Nanobody variants against human RIN2

The starting design is a nanobody (VHH) modelled with all three CDR loops against human Ras and Rab interactor 2 (RIN2). CDR1 meets an acidic loop, CDR2 lies along a strand, and CDR3 reaches that strand and the surface beside it.

Target sequence: FQNYLRVAFQEVNSGCTGKTLLVRPYITTEDVCQICAEKFKVGDPEEYSLFLFVDETWQQLAEDTYPQKIKAELHSRPQPHIFHFVYKRIKN

Starting binder: QLQLQESGPGLVKPSETLSLTCTVSGGSISSRNYYWGWIRQPPGKGLEWIGHIYYTGNTYYNPSLKDRVTISVDTSKNQFSLKLSSVTAADTAVYYCARHSATTYGRIPEFDYRGQGTLVTVSS

Predicted structure:
């Protein structure tokens, strides 16, 4: 079962770092963002969101979405997909 | 109750830009939980997802259309819009605006509210 979620933290002028979060299966994107704000020690959490990067495309995840469900759907595809959950600023 | 209503010209000339607006009433477009999207159904065919926008302005488009599509949001008017450039007869369809509650990459997003649809004809 899936109790872990890998999240990359992307910041301007910094390298990308990652953490593996221990999460409940039903965690929402909103809850992941709260955990990320604390773990990555951001001072302005309302300026950040969780994004999905897959197939060279970025998508901001709405707060009432379920990253563990998204991960399961991507894993269920007949071909491997490389994807990343990225906590980053909403504005470029 | 939430309602979505499409508006815009029903006839567009080939090579021009199709432009539609969706007016949201009975709820706020500035929702953190939803995407606002466009779907179309060509005559005799199934639904085709065009793209969607989050209230922050972040967009995600159908890869087959992305070079011709722009979706915008105006939170002050509680509206979002579609522009599809360089249209041909293949773009004739009933166009719907919709609220999406989940996004699954590579699949048509689920929606819980949809407008009644507006026919747009591209006349050569």
């Amino acid at each position: 079962f899936q109790n872990y979620l890998r999240v990359a933290f992307q910041e301007v002028n910094s390298g990308c770092t990652g953490k593996t979060l221990l999460v409940r299966p039903y965690i929402t994107t909103e809850d992941v963002c709260q955990i990320c704000a604390e773990k990555f020690k951001v001072g302005d959490p309302e300026e950040y969101s969780l994004f999905l990067f897959v197939d060279e495309t970025w998508q901001q995840l709405a707060e009432d979405t379920y990253p563990q469900k998204i991960k399961a759907e991507l894993h269920s595809r007949p071909q491997p997909h490389i994807f990343h959950f990225v906590y980053k600023r909403i504005k470029n | 109750q939430l309602q979505l209503q499409e508006s815009g010209p029903g006839l567009v000339k080939p090579s021009e830009t199709l432009s539609l607006t969706c007016t949201v009433s009975g709820g706020s477009i500035s929702s953190r939980n939803y995407y606002w999207g466009w779907i179309r159904q060509p005559p005799g065919k199934g639904l085709e997802w065009i793209g969607h926008i989050y209230y922050t302005g972040n967009t995600y488009y159908n890869p087959s259309l992305k070079d011709r599509v722009t979706i915008s949001v105006d939170t002050s008017k509680n509206q979002f819009s579609l522009k599809l450039s360089s249209v041909t007869a293949a773009d004739t369809a009933v166009y719907y605006c919709a609220r999406h509650s989940a996004t699954t990459y590579g699949r048509i997003p689920e929606f819980d509210y949809r407008g009644q649809g507006t026919l747009v004809t591209v006349s050569s």

Numbering is sequential along each chain and follows no antibody scheme. Binder Arg32, Asn33 and Tyr35 contact target Glu63, Asp64 and Ala62, respectively, while CDR2 gathers around target Gln59 and Gln60. Every structure and effect described here comes from a model's prediction and assessment of the interface, not from measurement.

1. What does p.Asn33Arg + p.Tyr105Glu, in CDR1 and CDR3, do to the starting design? It is predicted to destabilize the complex greatly, so the start remains the current lead. Binder Asn33 originally hydrogen-bonds to the backbone of target Asp64, and binder Tyr105 rests on target Val54 while its backbone bonds to target Arg77. The variant cannot be placed reliably. A charge near nonpolar Val54 may be costly, but neither substitution is tested alone.

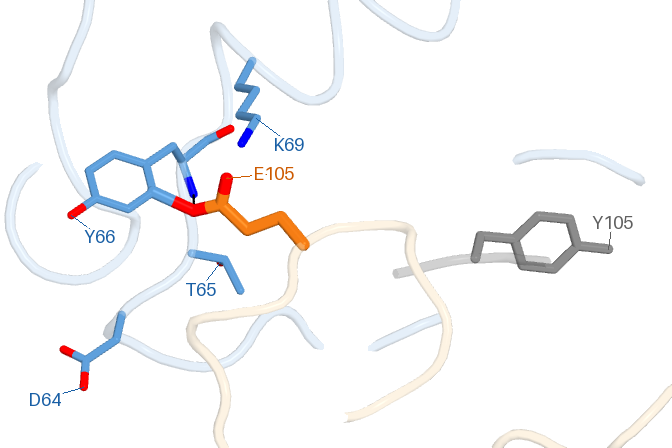
The p.Tyr105Glu site with target Asp64, Thr65, Tyr66 and Lys69, the old binder overlaid on the new pose (old side chain gray, new orange, target residues blue). Throughout, dashed lines are the polar contacts of just the one model drawn; only those that persist from model to model count as bonds in the text.

2. How does the CDR3 pair p.Ala102Gly + p.Thr104Val fare? By the model it is more likely to bind, and it becomes the current lead. Position 102 has no steady contact before or after. Binder Thr104 only grazes target Glu73, whereas Val104 hydrogen-bonds through its backbone to target Gln59. Binder Tyr105 gains packing on target Arg77, and binder His52 loses its bond to Gln59. Since valine's side chain cannot hydrogen-bond, the pair may work by reseating the loop, though the credit cannot be divided.

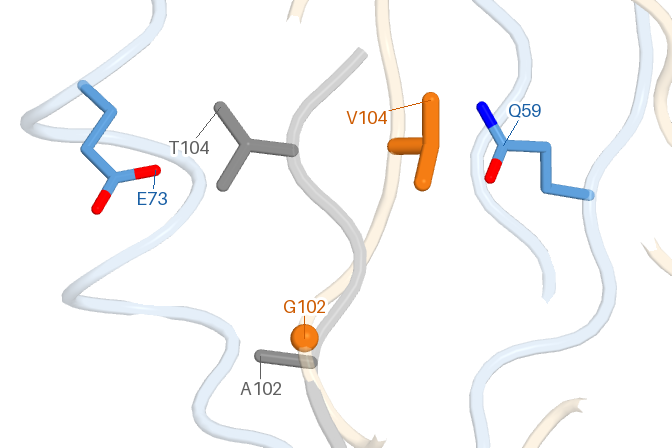
The substitutions p.Ala102Gly + p.Thr104Val with target Gln59 and Glu73.

3. What follows from p.Asn58Arg in CDR2? Predicted binding becomes far less likely, and the current lead stands. Binder Asn58 sits against target Gln60, but with arginine the model finds no dependable arrangement. The long, charged side chain may not fit where a compact amide meets the strand.

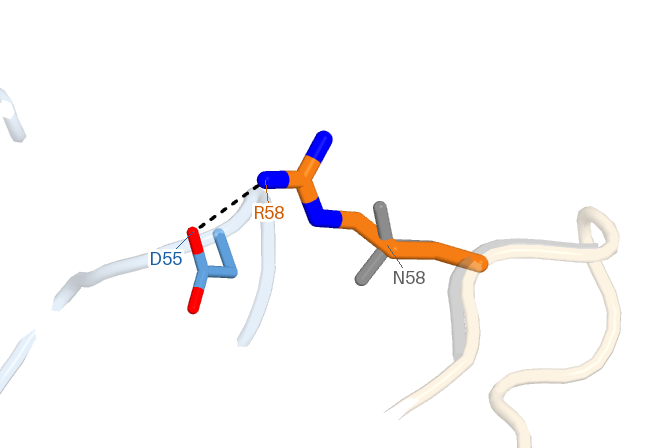
The p.Asn58Arg site with target Asp55, the old binder overlaid on the new pose.

4. What is the effect of p.Thr103Lys in CDR3? A large destabilization is predicted, so threonine stays. Binder Thr103 touches target Leu61, while the lysine variant has no trustworthy pose. Burying a charge beside a leucine is a plausible cause, because lysine would give up favorable interactions with water.

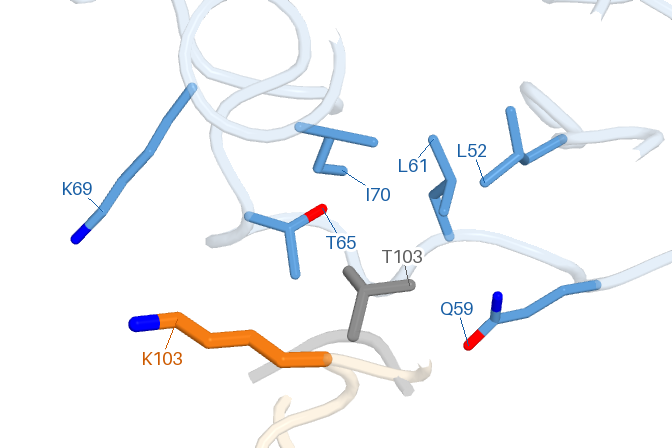
The p.Thr103Lys site among target Leu52, Gln59, Leu61, Thr65, Lys69 and Ile70.

5. How does p.Val104Glu, one position along CDR3, compare with the current lead? It is much less likely to bind, by the model, and is not kept. Binder Val104 makes a backbone hydrogen bond to target Gln59; the variant's placement is too uncertain to assign contacts. Glutamate has the same backbone groups, so its side chain is the likely problem, perhaps through repulsion from nearby target Glu73.

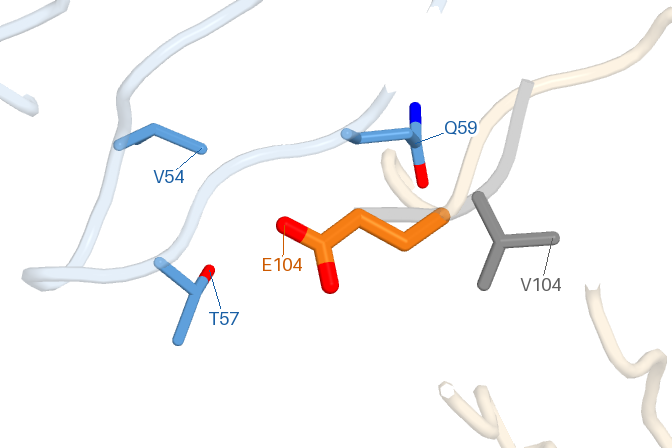
The p.Val104Glu site with target Val54, Thr57 and Gln59.

6. What happens with p.Tyr105Met in CDR3? Predicted stability is about the same, and the current lead keeps tyrosine. Binder Tyr105 lies against target Ile70, Glu73, Leu74 and Arg77 and hydrogen-bonds to Glu73. Methionine retains the packing on the three helix residues but loses the Arg77 contact and the hydrogen bond. This suggests that covering the helix with a sizeable, mostly nonpolar group matters more than having a hydroxyl.

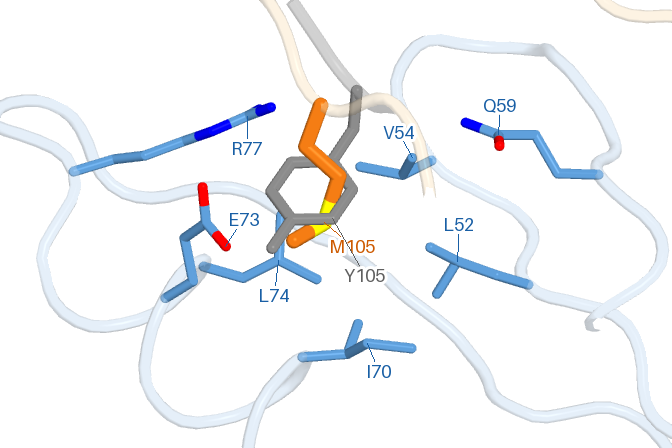
The p.Tyr105Met site with target residues including Ile70, Glu73, Leu74 and Arg77.

7. What does p.Thr103Trp do in CDR3? It is predicted to stabilize the complex and is carried into the current lead. Where binder Thr103 touches only target Leu61, tryptophan reaches target Leu52 on a strand and Ile70, Glu73 and Leu74 on the helix. Its broad ring probably fills a largely hydrophobic space between them, which would also explain why threonine is tolerated and lysine fares badly.

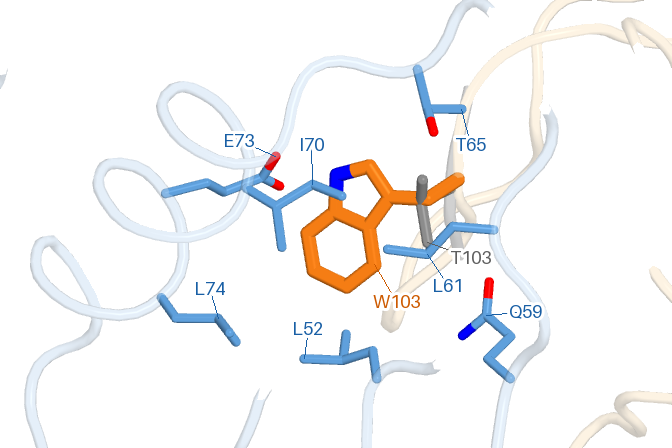
The p.Thr103Trp site with target residues including Leu52, Leu61, Ile70, Glu73 and Leu74.

8. How does the model judge p.Ser101Gln in CDR3? The variant is about as likely to bind as the current lead and is not adopted. Binder Ser101 has no consistent partner, whereas glutamine reaches far enough to hydrogen-bond to target Asp64. Binder Trp103 also picks up target Leu61. The new bond may do little more than replace bonds to water.

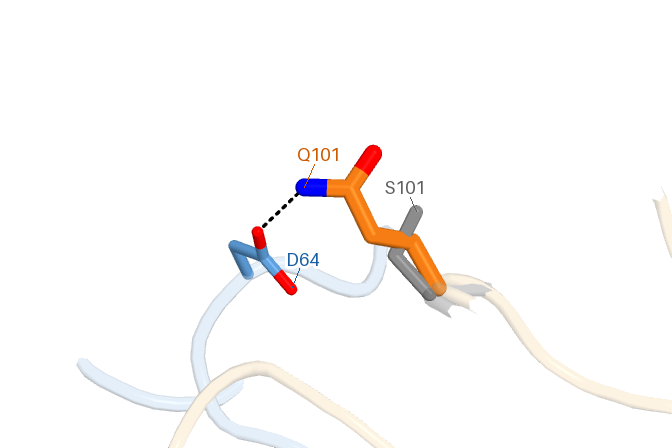
The p.Ser101Gln site with target Asp64.

9. What comes of p.Gly102Tyr in CDR3? Binding is less likely, by the model, so glycine is retained. Binder Gly102 just brushes target Thr65, while tyrosine leans on target Lys69. Binder Tyr35 and Trp103 gain contacts with target Gln59, and binder Val104 with target Glu73. However, binder Tyr60 loses Gln59, and Trp103 leaves target Leu52 and Ile70. The added bulk appears to shift the neighboring tryptophan out of its hydrophobic seat.

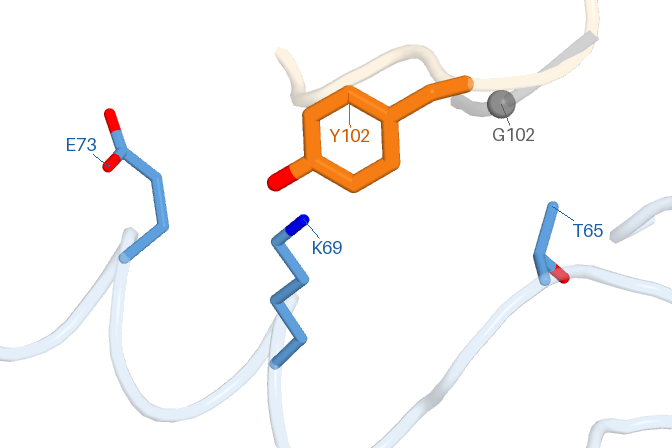
The p.Gly102Tyr site with target Thr65, Lys69 and Glu73.

10. Where does p.Ser101His in CDR3 leave the design? Computed stability is essentially unchanged, and the current lead stays. Unlike serine, histidine both hydrogen-bonds to and presses against target Asp64, and binder His52 gains contact with target Gln59. Histidine is usually neutral, so, as with glutamine, its bond may offer little over contact with water.

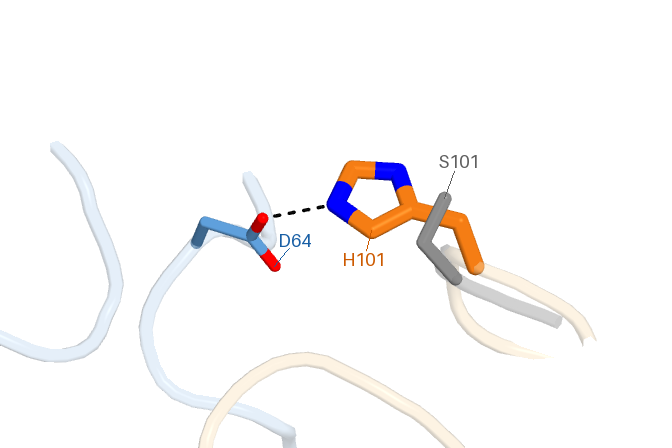
The p.Ser101His site with target Asp64.

11. What is the result of p.Ser101Arg at the same position? The model predicts a more stable complex, and this variant becomes the current lead. Binder Arg101 forms a salt bridge with target Asp64, where serine has no lasting contact. Glutamine and histidine reach the same aspartate without a clear gain, so positive charge is the likely difference.

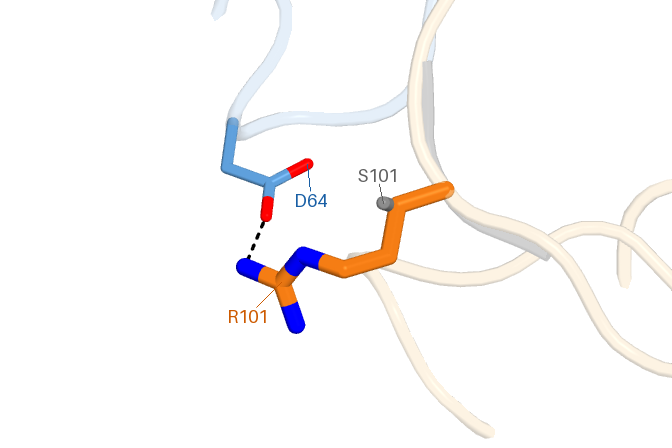
The p.Ser101Arg site with target Asp64.

12. How does p.Arg32Phe + p.Tyr60His, in CDR1 and CDR2, perform? The pair is predicted to destabilize the complex severely and is dropped. In the current lead, binder Arg32 meets target Glu63 through a salt bridge, packing and a bond between backbones, and binder Tyr60 rests on target Gln59. No reliable pose emerges for the variant. Losing the charge pair, adding a rigid phenyl ring or shrinking the ring at position 60 could each contribute.

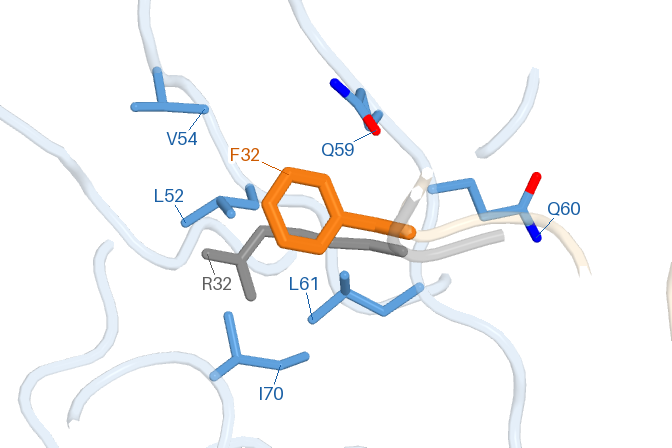
The p.Arg32Phe site with target Leu52, Val54, Gln59, Gln60, Leu61 and Ile70, the old binder overlaid on the new pose.

13. What does p.Tyr54Leu change in CDR2? It makes the design less likely to bind, by the model, so tyrosine stays. Binder Tyr54 spans target Gln60 and Ala62, but leucine reaches only Gln60. Binder Thr56 also loses packing on Gln60, and binder Tyr105 loses target His81. New contacts from binder Asn58, Tyr60 and Tyr105 to target Ile90, Thr57 and Pro80, respectively, apparently do not compensate. A flat ring may cover this stretch better than a branched chain.

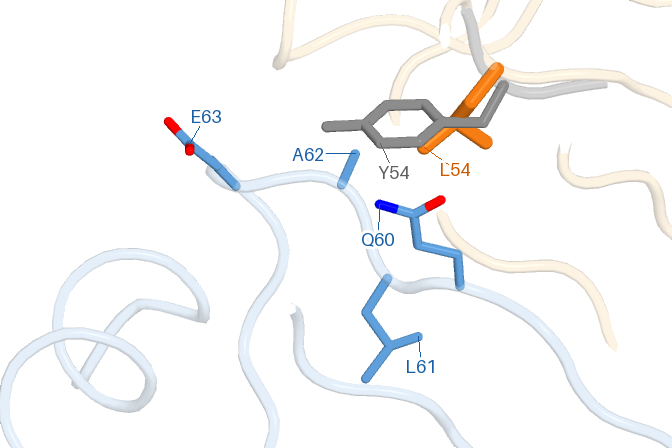
The p.Tyr54Leu site with target Gln60, Leu61, Ala62 and Glu63.

14. How does the CDR1 pair p.Arg32Asn + p.Asn33Lys compare? The predicted likelihood of binding is about level, leaving the current lead in place. Binder Asn32 keeps the backbone bond and packing with target Glu63, trading the salt bridge for a hydrogen bond. Binder Lys33 still touches target Asp64 but no longer bonds to its backbone. Binder Tyr105 gives up target His81 and packing on Arg77 for Pro80, while binder Arg107 moves against Arg77. The acidic loop seems to accept other polar partners, although the two substitutions could offset each other.

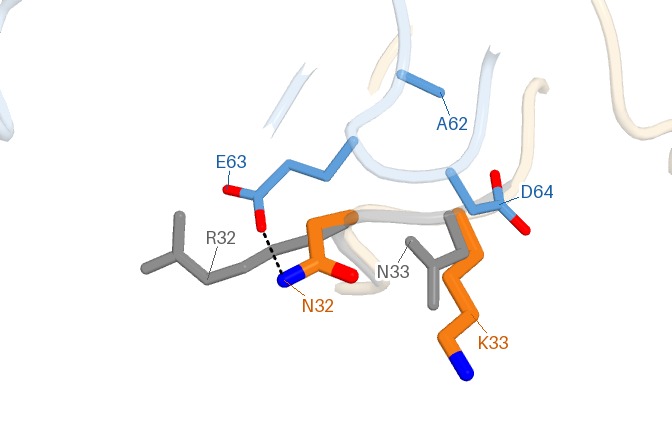
The substitutions p.Arg32Asn + p.Asn33Lys with target Ala62, Glu63 and Asp64.

The best design overall is variant 11, carrying p.Ser101Arg + p.Ala102Gly + p.Thr103Trp + p.Thr104Val. By the model it is far more likely to bind than the start, and its interface is predicted with confidence.

Final binder: QLQLQESGPGLVKPSETLSLTCTVSGGSISSRNYYWGWIRQPPGKGLEWIGHIYYTGNTYYNPSLKDRVTISVDTSKNQFSLKLSSVTAADTAVYYCARHRGWVYGRIPEFDYRGQGTLVTVSS

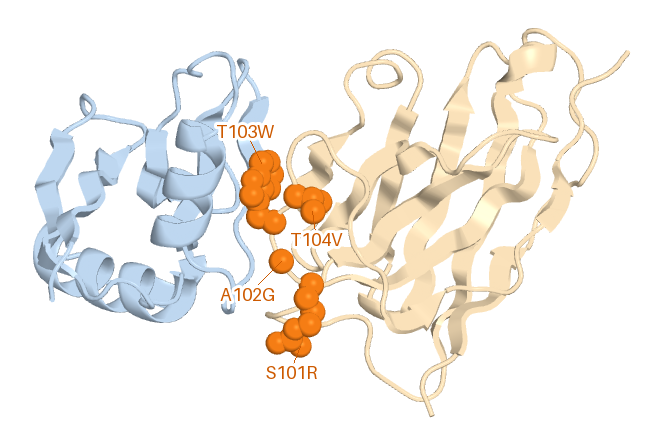
The whole final complex, with the target pale blue, the binder pale orange and side chains that differ from the start as orange spheres.

The predictions favor a CDR3 that combines hydrophobic packing with positive charges facing the target's acidic residues. Binder Trp103 supplies a large ring against target Leu52 and Ile70, while binder Arg101 and Arg107 form salt bridges with target Asp64 and Glu73. Gly102 and Val104 are favored as a pair, and position 105 accepts tyrosine or methionine. In CDR2, aromatic Tyr54 and compact Asn58 suit the surface around target Gln60. In CDR1, polar residues at 32 and 33 suit the acidic loop, with binder Tyr35 bonding to the target backbone nearby. The predictions argue against lysine at 103, glutamate at 104, arginine at 58, a bulky ring at 102 and leucine at 54, as well as the combinations p.Asn33Arg + p.Tyr105Glu and p.Arg32Phe + p.Tyr60His.